The target is the archaeal large ribosomal subunit protein eL18.

Target sequence: MGVNEKDKREKLALEMKKAAVENDSRFWGDIAKRIRKSKDNLAEVNIGKISRFAATDDTVVVPGVVLGSGRIEEPVKVAALYFSKSARSKIEEAGGKAMTLEELMKENSKGTKVKIIG

Starting binder: SLDDMFLDWVLDIDNDRLREYFKEFKEENPGEEFEDKDDRFARFLEWLKPKYFARIAGGGGEEDEEEEEENN

All structures and binding effects described here came from computation, not from experiment.

## Variant 1: L11K and I13P

Under L11K and I13P, predicted binding was worse, so the starting design remained the current lead. The binder's Leu11, in its first helix, had nestled against the target's Glu10, Ala13, Leu14 and Arg36; lysine kept only the Leu14 packing and hydrogen-bonded to Arg36 through the backbone. Proline, in the adjoining loop, lay against the target's Arg36 and Lys37. Both positions lost their backbone hydrogen bonds to the target's Lys17, and either swap could have been responsible.

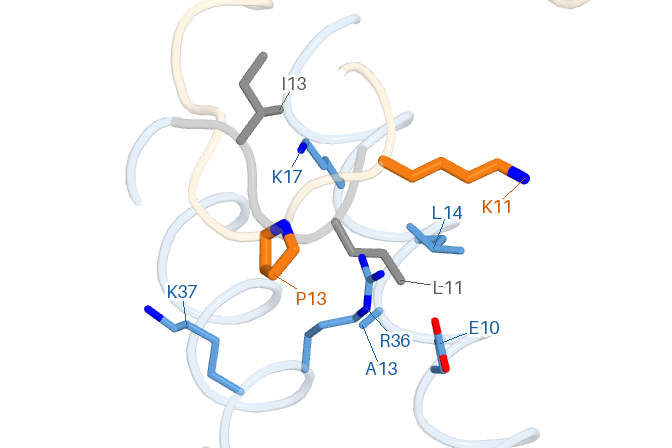
L11K and I13P near the target's Leu14, Lys17 and Arg36, with old side chains gray, new ones orange and target residues blue. The close-ups each come from a single predicted structure, whose polar contacts are dashed; a bond that most other predictions lack is treated as absent in the text.

## Variant 2: L11I and F41I

When L11I and F41I were applied, contact with the target was predicted to weaken. No reliable binding arrangement emerged. The binder's Phe41, in the third helix, had covered the target's Leu14, Lys18 and Val21. Isoleucine is also hydrophobic, but branches close to the backbone, so shape may have mattered at either site.

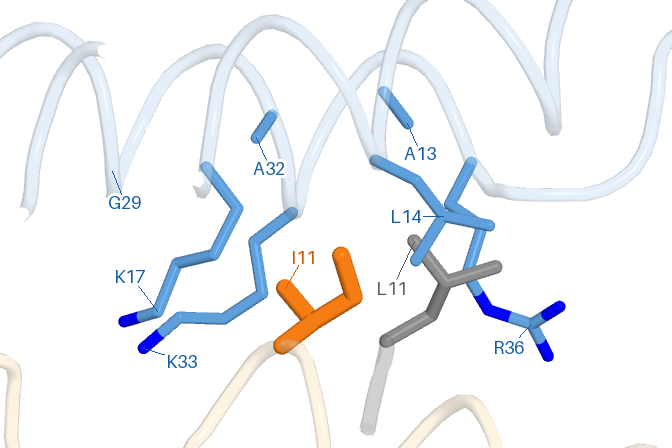
L11I beside the target's Ala13, Leu14, Lys17 and Arg36.

## Variant 3: D14P and F41Y

The predicted effect of D14P and F41Y on binding was a reduction. Binder loop position 14 made no stable contact before or after. Tyr41 still touched the target's Lys18 but left Leu14 and Val21, and the binder's Phe22 lost its hold on the target's Val21 and Glu22. The added hydroxyl may have suited this nonpolar patch poorly, though proline could also have distorted the loop.

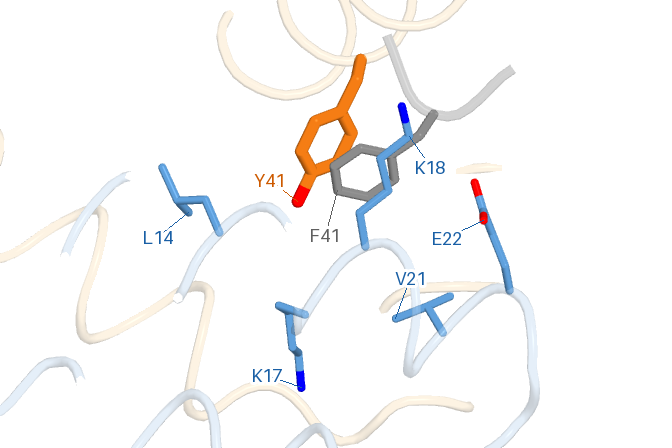
F41Y with the target's Leu14, Lys18 and Val21.

## Variant 4: L18F and K37A

Under L18F and K37A, predicted binding was far better, and this variant became the current lead. In the binder's second helix, Phe18 met the target's Lys17 and Val21, as leucine had. In the third, Ala37 touched the target's Glu22, as lysine had. The unchanged partners did not explain the gain. The larger ring plausibly covered the valine and the hydrocarbon stem of Lys17 more fully, but the two swaps were never separated.

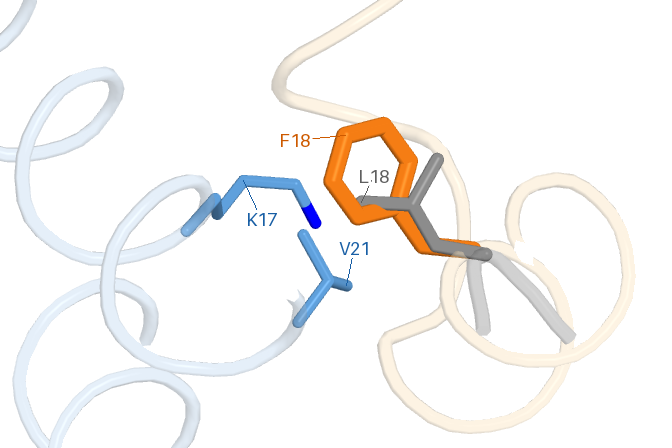
L18F beside the target's Lys17 and Val21.

## Variant 5: I13V and R19I

When I13V and R19I were applied, contact was predicted to strengthen, and both were carried into the current lead. Val13 kept the backbone hydrogen bond to the target's Lys17. The binder's Arg19 had formed a salt bridge with the target's Asp24, but sat near the like-charged Arg26. Isoleucine instead settled among the target's Ala20, Val21, Asp24, Ser25 and Arg26.

The binder also shifted, gaining hydrogen bonds to the target's Lys17, Asp30 and Lys33. Broader packing and relief of repulsion probably helped, although Val13 may have contributed.

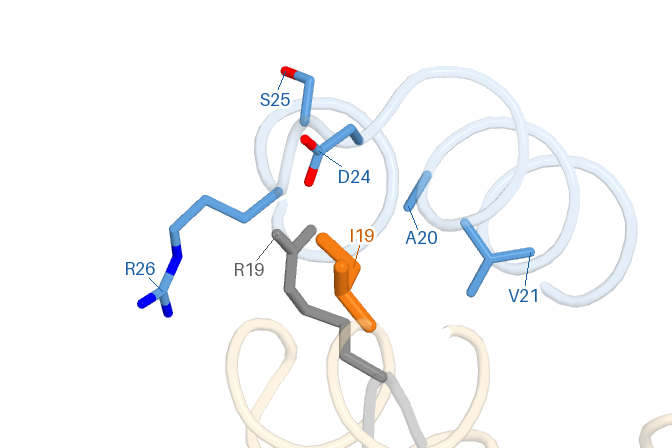
R19I among the target's Ala20, Val21, Asp24, Ser25 and Arg26.

## Variant 6: N15D and D16Q

Against the current lead, the computed effect of N15D and D16Q was a reduction in binding. Early in the binder's second helix, Asn15 had hydrogen-bonded to the target's Lys17, Asp30 and Gly29 backbone. Aspartate made a salt bridge with Lys17, but brought negative charge near Asp30, which may have been costly. Gln16 gave up the salt bridge to the target's Arg26, and the binder's Ile19 lost some packing.

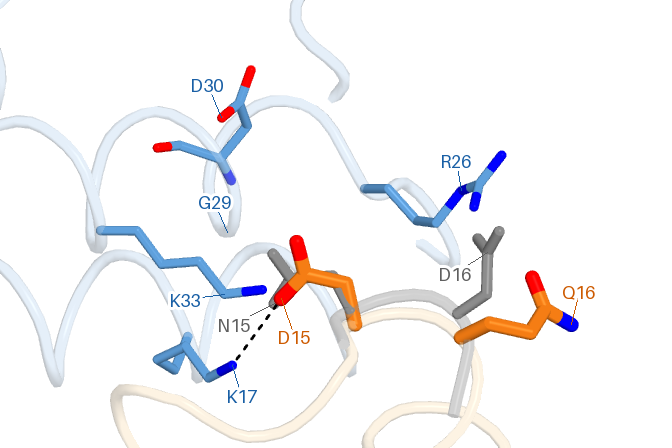
N15D and D16Q near the target's Lys17, Arg26, Gly29 and Asp30.

## Variant 7: D8N and N15T

Under D8N and N15T, predicted binding was essentially unaffected, and the current lead stood. In the first helix, Asn8 reduced a salt bridge with the target's Arg36 to a hydrogen bond. Thr15 lost the hydrogen bonds to the target's Lys17 and Gly29, but kept the one to Asp30 and stayed against Arg26 and Gly29. A small, neutral polar residue seemed sufficient there.

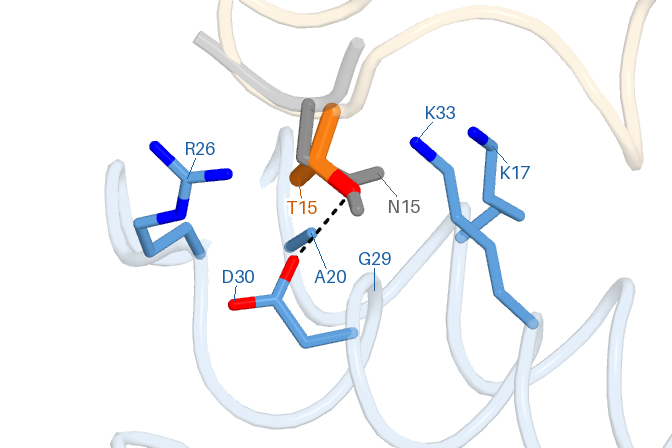
N15T with the target's Lys17, Arg26, Gly29 and Asp30.

## Variant 8: D8N and E65D

When D8N and E65D were applied, modelled binding persisted about unchanged, and neither swap was kept. Asn8 again hydrogen-bonded to the target's Arg36, while position 65, in the binder's fourth helix, had no lasting contact in either form. The charge on Asp8 looked dispensable, perhaps because the binder's Asp12 also paired with Arg36.

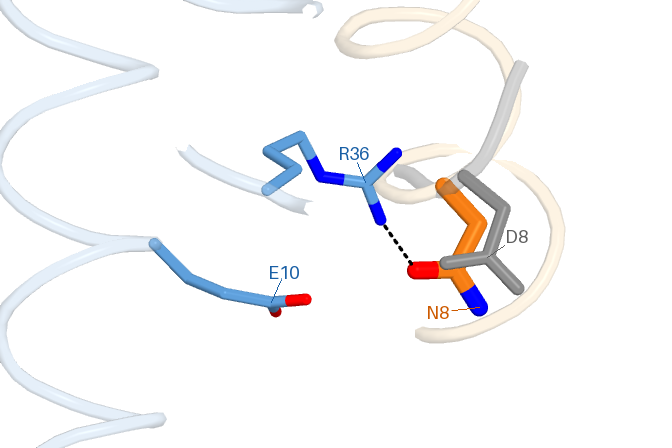
D8N near the target's Glu10 and Arg36.

## Variant 9: D16E and F18Q

The effect of D16E and F18Q on predicted binding was a large reduction. Glu16 preserved the salt bridge to the target's Arg26, and Gln18 still reached the target's Lys17 and Val21. However, a polar amide now lay where an aromatic ring had covered nonpolar atoms, and the binder's neighbouring Ile19 lost the target's Ala20 and Ser25. F18Q was the likelier cause.

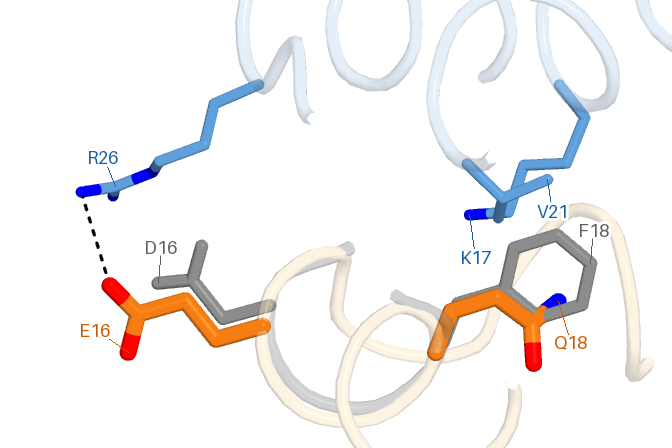
F18Q and D16E beside the target's Lys17, Val21 and Arg26.

## Variant 10: F41R and F44Y

Under F41R and F44Y, predicted binding was far worse, and the binder could not be placed with confidence. Its Phe41 had spanned the target's Leu14, Lys17, Lys18 and Val21, while Phe44, a turn further along, only grazed Val21. Arginine presumably fared badly on a hydrophobic patch flanked by lysines, though the tyrosine's share was unknown.

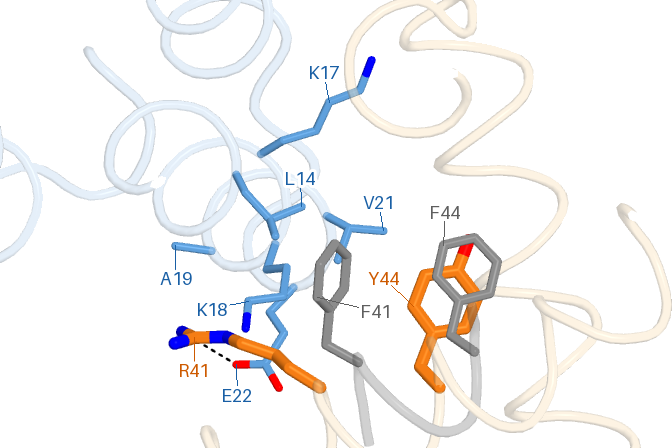
F41R and F44Y near the target's Leu14, Lys17, Lys18 and Val21.

## Variant 11: I19V and K23R

When I19V and K23R were applied, contact was predicted to weaken sharply. Valine, just one carbon smaller, merely brushed the target's Val21, where isoleucine had reached across Ala20, Val21 and the Asp24 to Arg26 stretch. Further along the binder's second helix, Arg23 did not maintain the lysine's salt bridge to the target's Asp24. Lost reach at position 19 seemed the larger change.

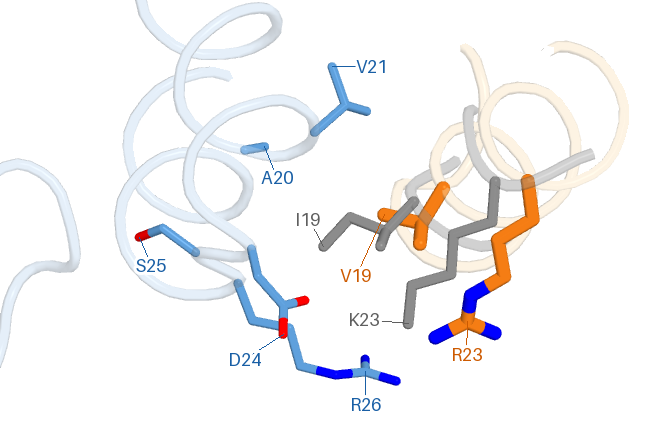
I19V and K23R with the target's Ala20, Val21, Asp24 and Arg26.

## Variant 12: F18L and F41R

The computed effect of F18L and F41R was a steep reduction in binding, with no dependable placement of the binder. Both rings had rested against the target's Lys17 and Val21. Leu18 had supported an interface in the starting design, whereas Arg41 had now twice accompanied the loss of a defined complex, pointing to the arginine.

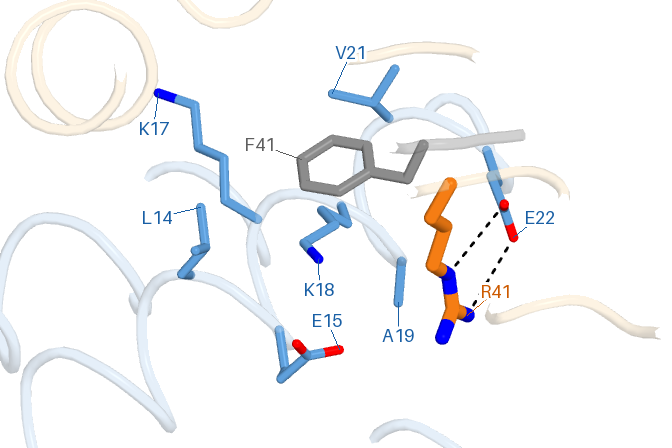
F41R beside the target's Leu14, Lys17, Lys18 and Val21.

## Variant 13: I19P and F44L

Under I19P and F44L, modelled binding was much worse. Pro19 held none of isoleucine's contacts, and Leu44 lost the faint touch on the target's Val21. The binder moved, and its Asp4 picked up salt bridges to the target's Lys6 and Arg36. Proline lacks the backbone hydrogen-bond donor that a helix needs, so it may have disturbed the second helix as well as removing packing.

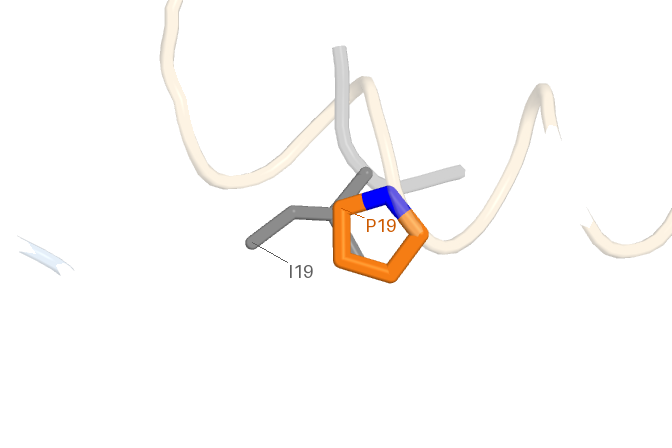
I19P, with the old binder laid onto the new pose and no target residue close enough to be drawn.

## Variant 14: L11Q and K23R

When L11Q and K23R were applied, binding was expected to weaken. Gln11 retained leucine's contacts with the target's Ala13, Leu14 and Arg36 and added hydrogen bonds to Glu10. Arg23 kept the salt bridge to the target's Asp24 this time. The new bonds may not have repaid the cost of placing an amide on nonpolar surface, and the binder's Val13 also lost its backbone bond to the target's Lys17.

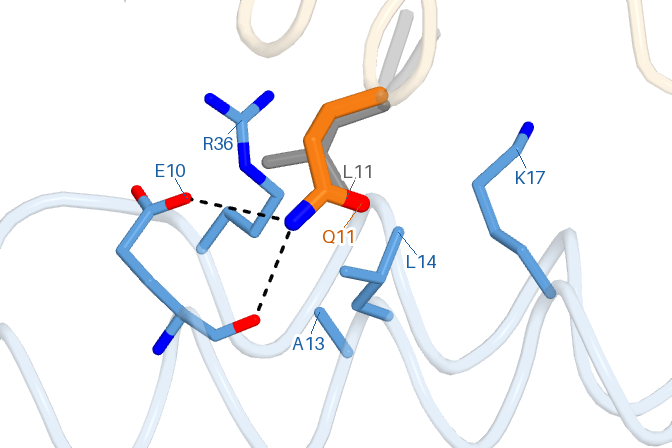
L11Q near the target's Glu10, Ala13, Leu14 and Arg36.

## Variant 15: I19V and D38Q

The predicted effect of I19V and D38Q on binding was a large reduction. Val19 again only skimmed the target's Val21. In the third helix, Gln38 softened a salt bridge with the target's Lys18 to a hydrogen bond, while removing a like charge near Glu15. A second large loss with a different companion swap suggested that valine was too short.

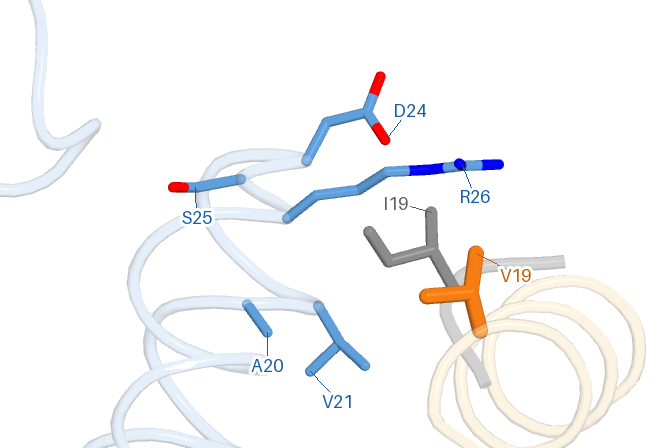
I19V with the target's Ala20, Val21, Asp24, Ser25 and Arg26.

## Variant 16: F22K and F44I

Under F22K and F44I, predicted binding was far worse, and no credible complex formed. The binder's Phe22 had leaned on the target's Val21, with Phe44 at the fringe. Lysine would put charge against that valine, and losing both rings might also have loosened the binder's own helical packing.

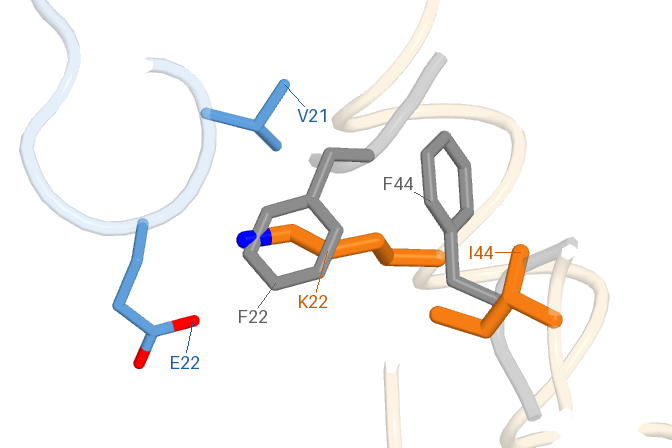
F22K and F44I near the target's Val21 and Glu22.

## Variant 17: D8T and D16R

When D8T and D16R were applied, predicted binding stayed about level, and the current lead was retained. Thr8 lost the salt bridge to the target's Arg36, and Arg16 hardly met the target's Arg26, aspartate's former partner. Both ion pairs seemed expendable, perhaps because water competed for them. In hindsight, this made N15D the likelier problem in variant 6.

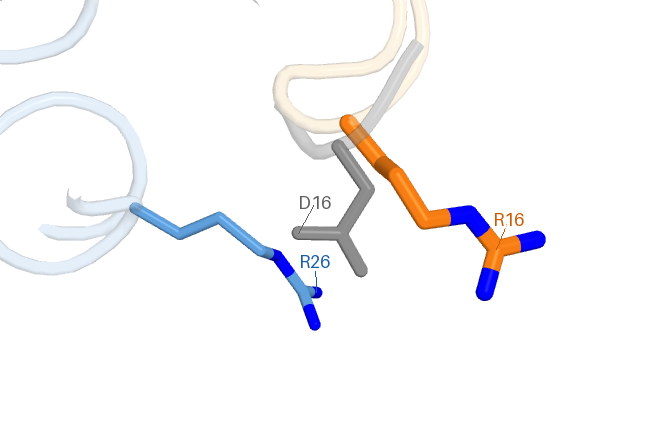
D16R beside the target's Arg26.

## Variant 18: R40Q and F41M

The effect of R40Q and F41M on modelled binding was a marked reduction. Gln40 gave up the salt bridge to the target's Glu22. Met41 kept the target's Lys17 and Lys18 but missed Leu14 and Val21, suggesting that a slender chain could not replace the broad ring. Either loss could have mattered.

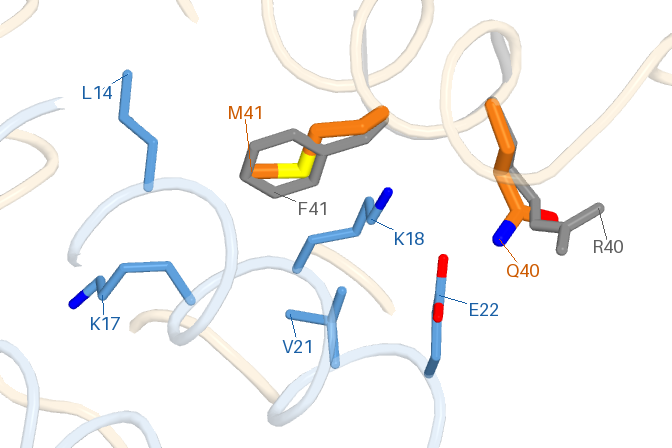
F41M and R40Q with the target's Leu14, Lys18, Val21 and Glu22.

## The final design

The best design overall was variant 5, carrying I13V, L18F, R19I and K37A. It was predicted to bind far better than the start, through a confidently modelled interface.

Final binder: SLDDMFLDWVLDVDNDRFIEYFKEFKEENPGEEFEDADDRFARFLEWLKPKYFARIAGGGGEEDEEEEEENN

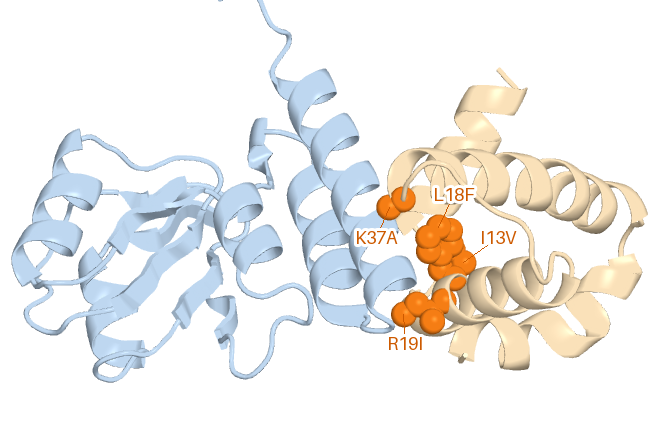
The whole final complex, with the target pale blue, the binder pale orange and side chains that differ from the start as orange spheres.

## What this target wants

The predictions favored hydrophobic cover over the target's Leu14, Val21 and the stems of Lys17 and Lys18. On the binder, that meant phenylalanine at 18, 22 and 41, leucine at 11, and isoleucine at 19, reaching toward the target's Asp24 to Arg26 loop. Because swaps came in pairs, these preferences remained inferences, best supported at 19 and 41.

Around that core, the models favored a small, neutral polar residue at binder position 15 and preserved backbone hydrogen bonds to the target's Lys17. The salt bridges from binder positions 8 and 16 appeared optional, while those from 23, 38 and 40 were lost only alongside changes to the core. The predictions argued against charged or polar groups at the hydrophobic positions, valine or proline at 19, and even conservative replacements for Phe41.